A nanobody against the addiction module toxin RelE

The nanobody covers a surface of RelE, a toxin from the Patescibacteria group, where helices lie against a small sheet. Hydrophobic side chains gather between them, bordered by an N-terminal strand and by acidic and basic residues. Nothing here is measured experimentally: structures and binding effects alike are computational predictions.

Target sequence: MRHSIAKPQFDRDIQRLKQRGKNIEKLISVISIIEQGKKLLPSLRPHKLKGEYGGCWECHIESDWLLIWEFYPNRILLIRTGSHADLFE

Starting nanobody: QVQLQESGGGLVQAGGSLRLSCAKSGRASSLRNMGWFRQAPGKEREFVAAINWVLDITNYADSVKGRFTILRDKGMNTAYLQMNSLEPEDTAVYYCAATDVFFATPVVFDFWGQGTQVTVSS

Here is the predicted structure of the unmutated complex.
Amino acid sequence: MRHSIAKPQFDRDIQRLKQRGKNIEKLISVISIIEQGKKLLPSLRPHKLKGEYGGCWECHIESDWLLIWEFYPNRILLIRTGSHADLFE
Amino acid sequence: QVQLQESGGGLVQAGGSLRLSCAKSGRASSLRNMGWFRQAPGKEREFVAAINWVLDITNYADSVKGRFTILRDKGMNTAYLQMNSLEPEDTAVYYCAATDVFFATPVVFDFWGQGTQVTVSS
């Protein structure tokens, strides 16, 4: 089991999603599965990123709600969460 | 440097109330999880309550549910523990604690205040 940590940008991402009325429990549930080292459901489309985000993972909490994270030996770094537009514009 | 400072302890009669405060400063001001623990003489330190300021999640030990409430100010610099219906068994040194882990559990708190004494007389 790995505990999660995050940078301040992740907190700002969460606040934006709350203001939009998103159900943060969905995000918490997915992060909990990752912390336990269990496989995410295929419907979340988990995959490794390449290029600038090489070494990071991504999944889809919803169709336009992404979570990006990175594994470390005893931690998970929560990087970003939000819509494609939030993260890439 | 992490700095946590408790205040508000004292002597109170059974059935009474107290409110503890914990101010955080330095690097502690950016931590997302803050909690309260207590240690009675001859016993191990035990979890009382915790709050995650980003997720707005609170947790309480079963022994204090319905009597204690963890609160925070808008600036996320001060946490409070409102203690109602106090019993002699609540007598302990109360510690403020914090962690940089995103989802706190009682065993992951790394930063501690000096403690404040709460004494509940019958």

Numbering is sequential along each chain and follows no antibody scheme. At the start, the binder's CDR3 sets Phe102 against target Phe10, Ile14 and Leu78, while binder Arg32 in CDR1 and Asp56 in CDR2 form salt bridges with target Asp11 and Lys18, respectively. Each mutant is made from the best design so far, the incumbent, and compared with it.

1. The first mutant carries V54Y and F102Q. Predicted affinity worsens greatly. In the incumbent, binder Val54 in CDR2 rests against target Asp11 and Ile14, while binder Phe102 occupies the hydrophobic patch and pairs its backbone with target Ser4. The mutant cannot be placed reliably. Polar glutamine probably suits the patch poorly, though the bulky tyrosine may share the blame.

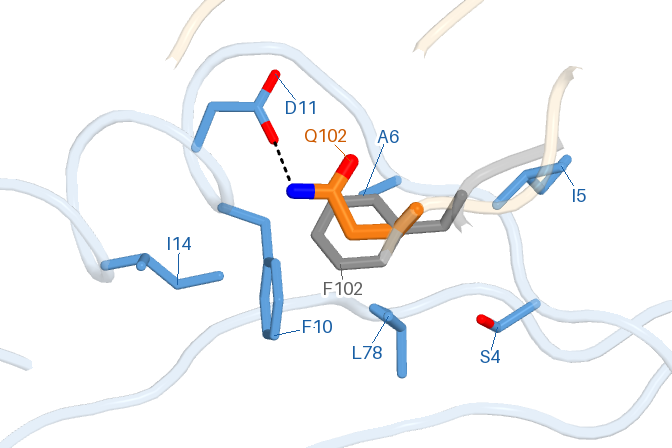
F102Q beside target Ser4, Phe10, Ile14 and Leu78, with the old side chain gray, the new one orange and target residues blue. Throughout, dashed lines are the polar contacts of just the one model drawn; the text goes by what most predictions agree on, which may be fewer bonds.

2. Bearing V101Q and F102W, the binder is predicted to bind less strongly. These CDR3 swaps replace the valine touching target His3 and enlarge the ring facing target Phe10. No dependable model of the complex emerges, so the loss cannot be assigned to either.

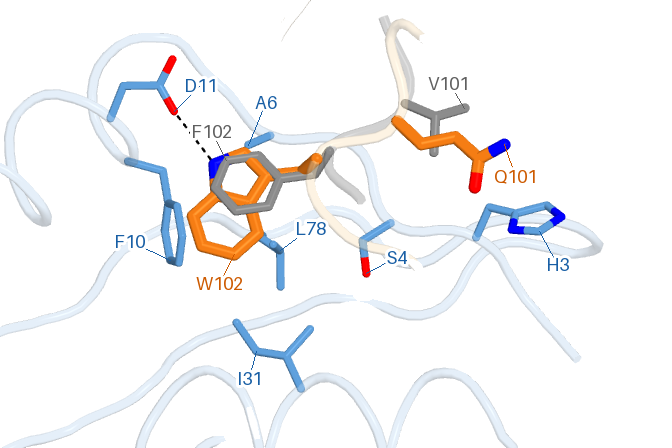
F102W and V101Q with target His3, Ser4, Phe10 and Leu78.

3. With R32K and F102L in place, binding is expected to fall sharply. Binder Arg32 ordinarily supplements its salt bridge with hydrogen bonds to the backbone of target Ala6 and Lys7. Lysine offers fewer bonding directions, and leucine less surface than phenylalanine. Either could matter, but the mutant's placement is uncertain.

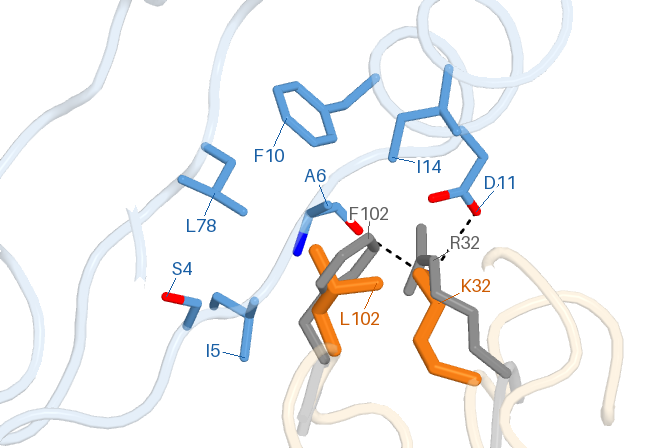
F102L and R32K with target Ala6, Phe10, Asp11 and Ile14.

4. The prediction for F102W, F103L and V107R is a gain, and this mutant becomes the incumbent. Binder Trp102 keeps the backbone pairing with target Ser4, reaches target Ile31 and hydrogen-bonds to target Asp11. Binder Leu103 retains target Ile28 and Ile31 but gives up Glu35. Binder Arg107 makes no lasting contact, and binder Arg32 loses its bond to target Lys7. The broad indole plausibly helps, but it also appears in the second mutant, so the accompanying swaps evidently matter.

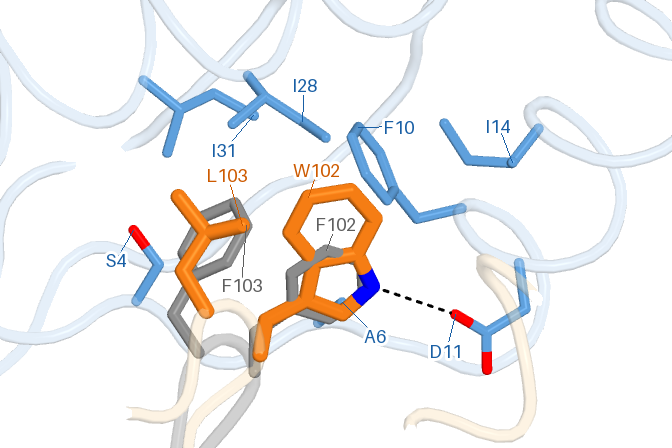
F102W and F103L with target Phe10, Asp11, Ile28 and Ile31.

5. Next come D56Y and L103V. Computed affinity worsens greatly. The first swap removes the charge that pairs with target Lys18, and the second shortens the side chain lying on target Ile28 and Ile31. Without a trustworthy structure, their effects remain entangled.

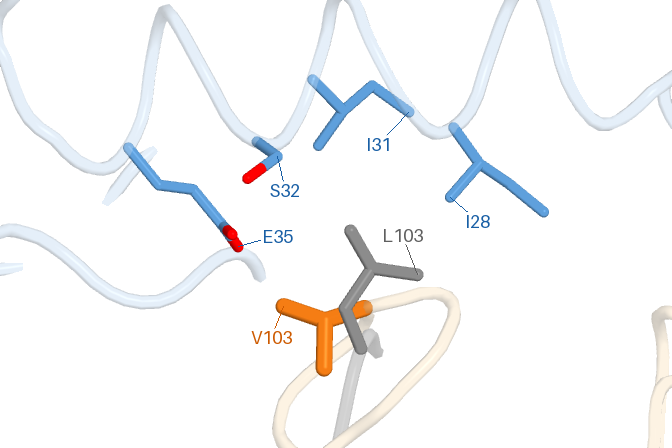
L103V with target Ile28, Ile31, Ser32 and Glu35.

6. Carrying L55F, I57L and V108I, the binder is predicted to bind far less strongly. In the incumbent's CDR2, Leu55 leans on target Ile28 and binder Ile57 grazes it, while Val108 in CDR3 meets target His3. All three swaps stay hydrophobic, which suggests a problem of size or shape, though no reliable complex locates it.

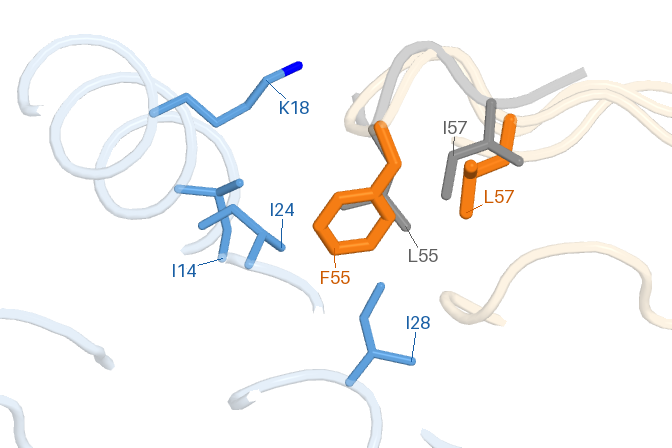
L55F and I57L with target Ile14, Lys18, Ile24 and Ile28.

7. Once V54L and L103N are introduced, binding is expected to drop steeply. Binder Val54 fits against target Asp11 and Ile14, its backbone bonded to target Gln15 and Lys18. Leucine may crowd that spot, and asparagine would present an amide to target Ile28 and Ile31. Both are inferences, since the mutant's position is unresolved.

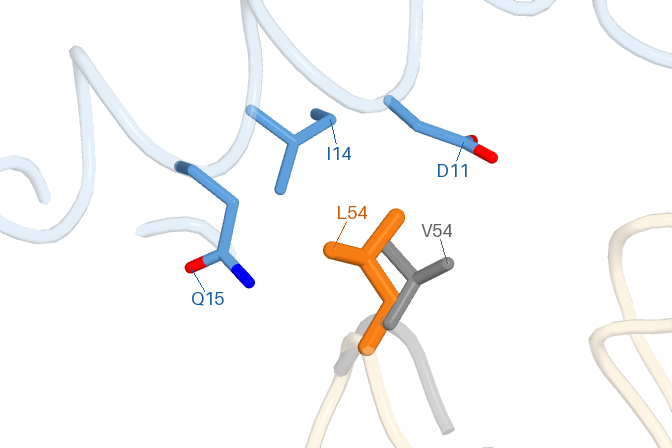
V54L with target Asp11, Ile14 and Gln15.

8. For L55T and V101Y the computed verdict is a gain, and both are carried forward. Binder residue 55 shifts from target Ile28 to Ile24 and bonds through its backbone to target Lys18. Binder Tyr101 keeps target His3, adds Ile5 and hydrogen-bonds to target Arg75. Binder Ile57, Trp102 and Leu103 pick up target Ile24, Ile28 and Ser32, respectively, although the tryptophan loses its bond to target Asp11. Wider coverage of strand and helix may explain the joint gain.

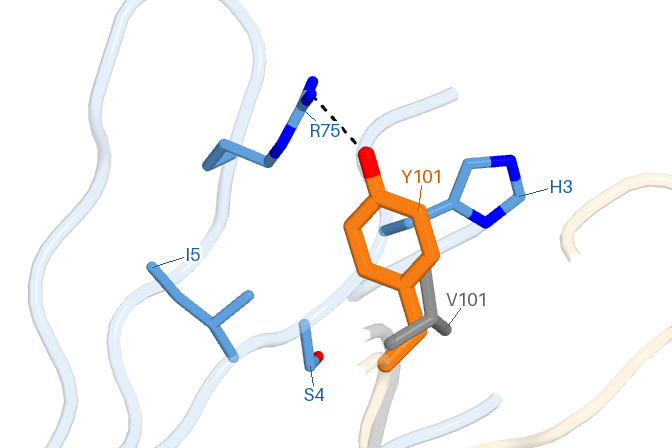
V101Y with target His3, Ser4, Ile5 and Arg75.

9. This mutant carries L103V alone. Predicted affinity worsens greatly. Binder Leu103 now spans target Ile28, Ile31, Ser32 and Glu35, whereas valine misses the serine. Elsewhere, binder Trp102 regains its bond to target Asp11, and binder Arg32 fits less closely against that aspartate. These changes look small for such a loss, but the shorter, beta-branched side chain apparently matches this helix poorly.

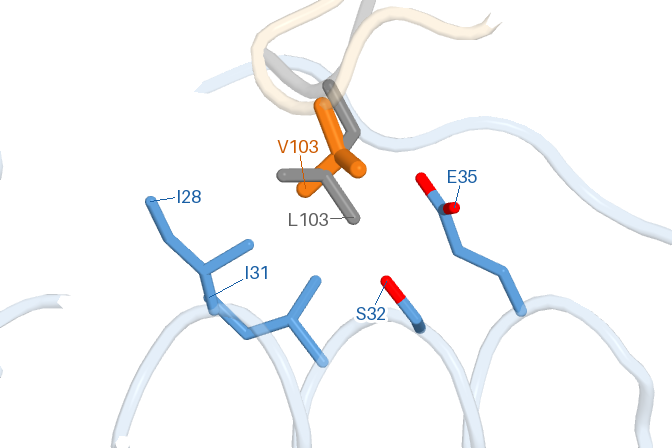
L103V facing target Ile28, Ile31, Ser32 and Glu35.

10. Bearing R32H and T105R, the binder is predicted to bind more strongly and becomes the incumbent. Binder His32 hydrogen-bonds to target Asp11, giving up the salt bridge and the contacts with target Ala6. In CDR3, where Thr105 only brushes target His3, Arg105 reaches target Met1, bonds to the side chain and backbone of target Ser32, and forms a salt bridge with target Glu35. This polar network is the likelier source of the gain, though neither swap is tested alone.

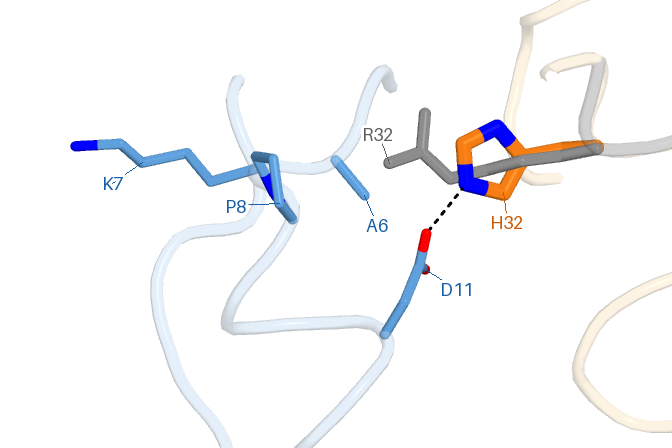
R32H with target Ala6, Lys7, Pro8 and Asp11.

11. With D56E and Y101G, binding is expected to decrease. Binder Glu56 fails to keep the salt bridge to target Lys18, and binder Gly101 merely skims the strand where tyrosine covers target His3 and Ile5. Binder Arg105 also loses its bond to the backbone of target Ser32. New contacts from binder His32 to target Ala6 and from binder Asp100 to target His3 apparently do not compensate.

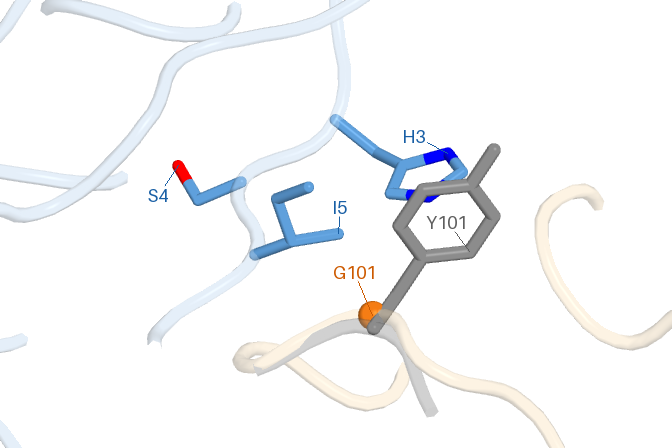
Y101G with target His3, Ser4 and Ile5.

12. The prediction for Y101N and L103Y is a large loss. Asparagine removes the ring lying over target His3 and Ile5, while tyrosine may be too bulky for leucine's seat by target Ile28 and Ile31. The modelled complex is too uncertain to decide between them.

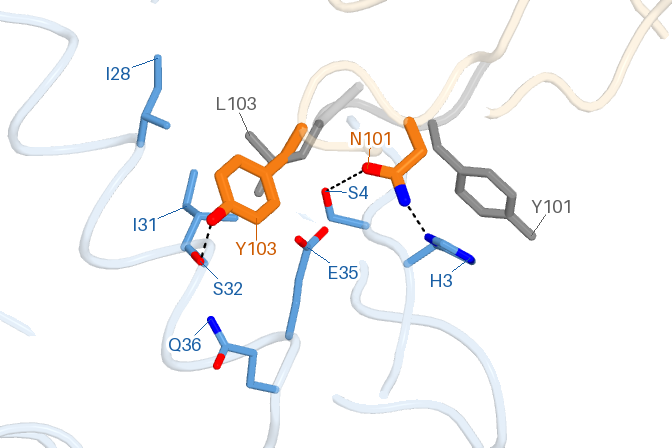
L103Y and Y101N with target His3, Ile28, Ile31 and Glu35.

13. Here D56E stands alone. Predicted affinity is about maintained, and the incumbent stays. Glutamate pairs with target Lys18 as aspartate does. This points to the glycine as the main liability in mutant 11.

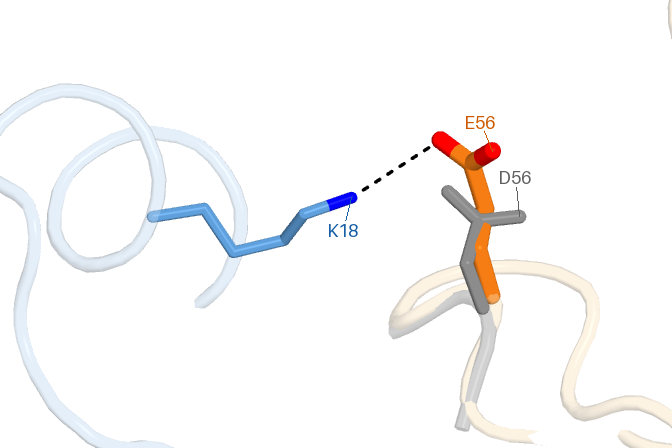
D56E with target Lys18.

14. Carrying T58A, the binder is predicted to bind more strongly, and the swap is kept. Neither side chain at this CDR2 position makes steady contact with the target, and the salt bridge from binder Asp56 to target Lys18 disappears. The contacts do not explain the gain.

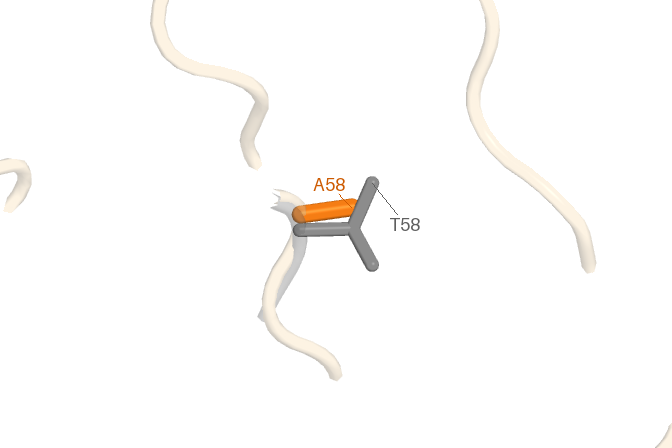
T58A, with no target residue near enough to be drawn.

15. When D56E and Y101G are applied to the new incumbent, binding is expected to decrease. Binder Glu56 restores the salt bridge to target Lys18, and the like charge of binder framework Arg72 no longer sits near that lysine. Yet glycine forfeits the close fit over target His3 and Ile5, and binder Arg105 again loses its bond to the backbone of target Ser32. Better charge pairing seems unable to replace the ring.

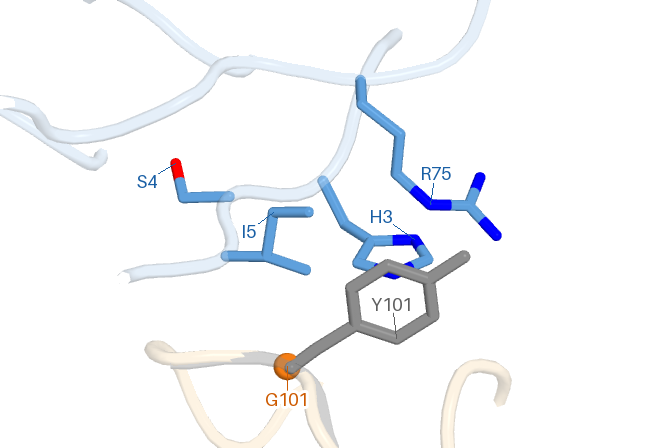
Y101G with target His3, Ser4, Ile5 and Arg75.

16. For W53L and D56E the computed verdict is essentially no change, and neither is kept. Binder residue 53 in CDR2 has no persistent target contact as tryptophan or leucine. Glutamate turns a glancing contact with target Lys18 into a salt bridge, without evident benefit.

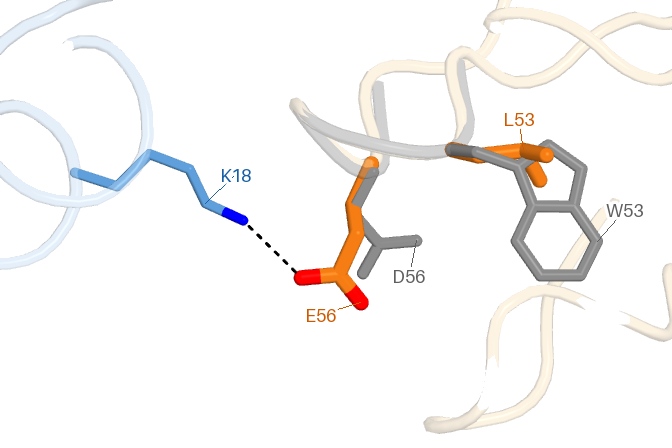
D56E and W53L with target Lys18.

17. This mutant combines W53L, D56E and V108L. Predicted affinity holds roughly level, so the incumbent stays. Binder Leu108 meets target His3 as valine does, and binder Leu53 remains unengaged. The salt bridge to target Lys18 returns, perhaps offset by lost backbone hydrogen bonds between binder Thr55 and that lysine and between binder Arg105 and target Ser32.

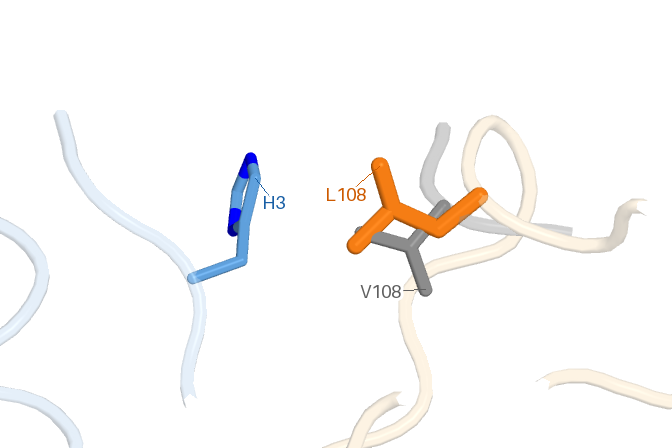
V108L with target His3.

The best design overall is mutant 14, which carries R32H, L55T, T58A, V101Y, F102W, F103L, T105R and V107R. It is predicted to bind far better than the start, with a confidently modelled interface.

Final nanobody: QVQLQESGGGLVQAGGSLRLSCAKSGRASSLHNMGWFRQAPGKEREFVAAINWVTDIANYADSVKGRFTILRDKGMNTAYLQMNSLEPEDTAVYYCAATDYWLARPRVFDFWGQGTQVTVSS

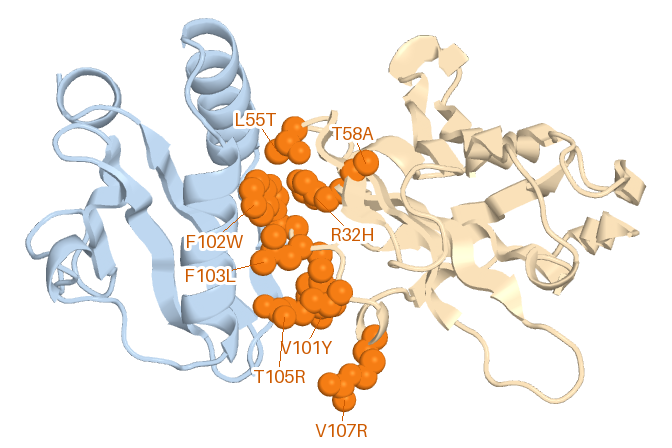
The final complex, with the target pale blue, the binder pale orange and side chains that differ from the start as orange spheres.

The predictions favor a binder whose CDR3 carries the interface. At binder position 101 they favor an aromatic ring over target His3 and Ile5. At 102 they favor a large aromatic among target Phe10, Ile14, Ile28, Ile31 and Leu78, its backbone paired with target Ser4. Leucine at binder 103 fits the helix, and arginine at 105 reaches target Ser32 and Glu35. Around this core, the best design offers target Asp11 a hydrogen-bonding partner at binder 32 and keeps compact side chains at 54 and 55, isoleucine at 57 and alanine at 58. Most of these choices are tested only in combination, with binder Leu103 and Ala58 supported by single swaps.

The predictions disfavor valine at binder 103 and loss of the ring at 101. Mutants with a nonaromatic residue at 102, asparagine or tyrosine at 103, or extra bulk at 54 or 55 also fare badly, though always alongside other swaps. Restoring the salt bridge to target Lys18 brings no evident predicted gain.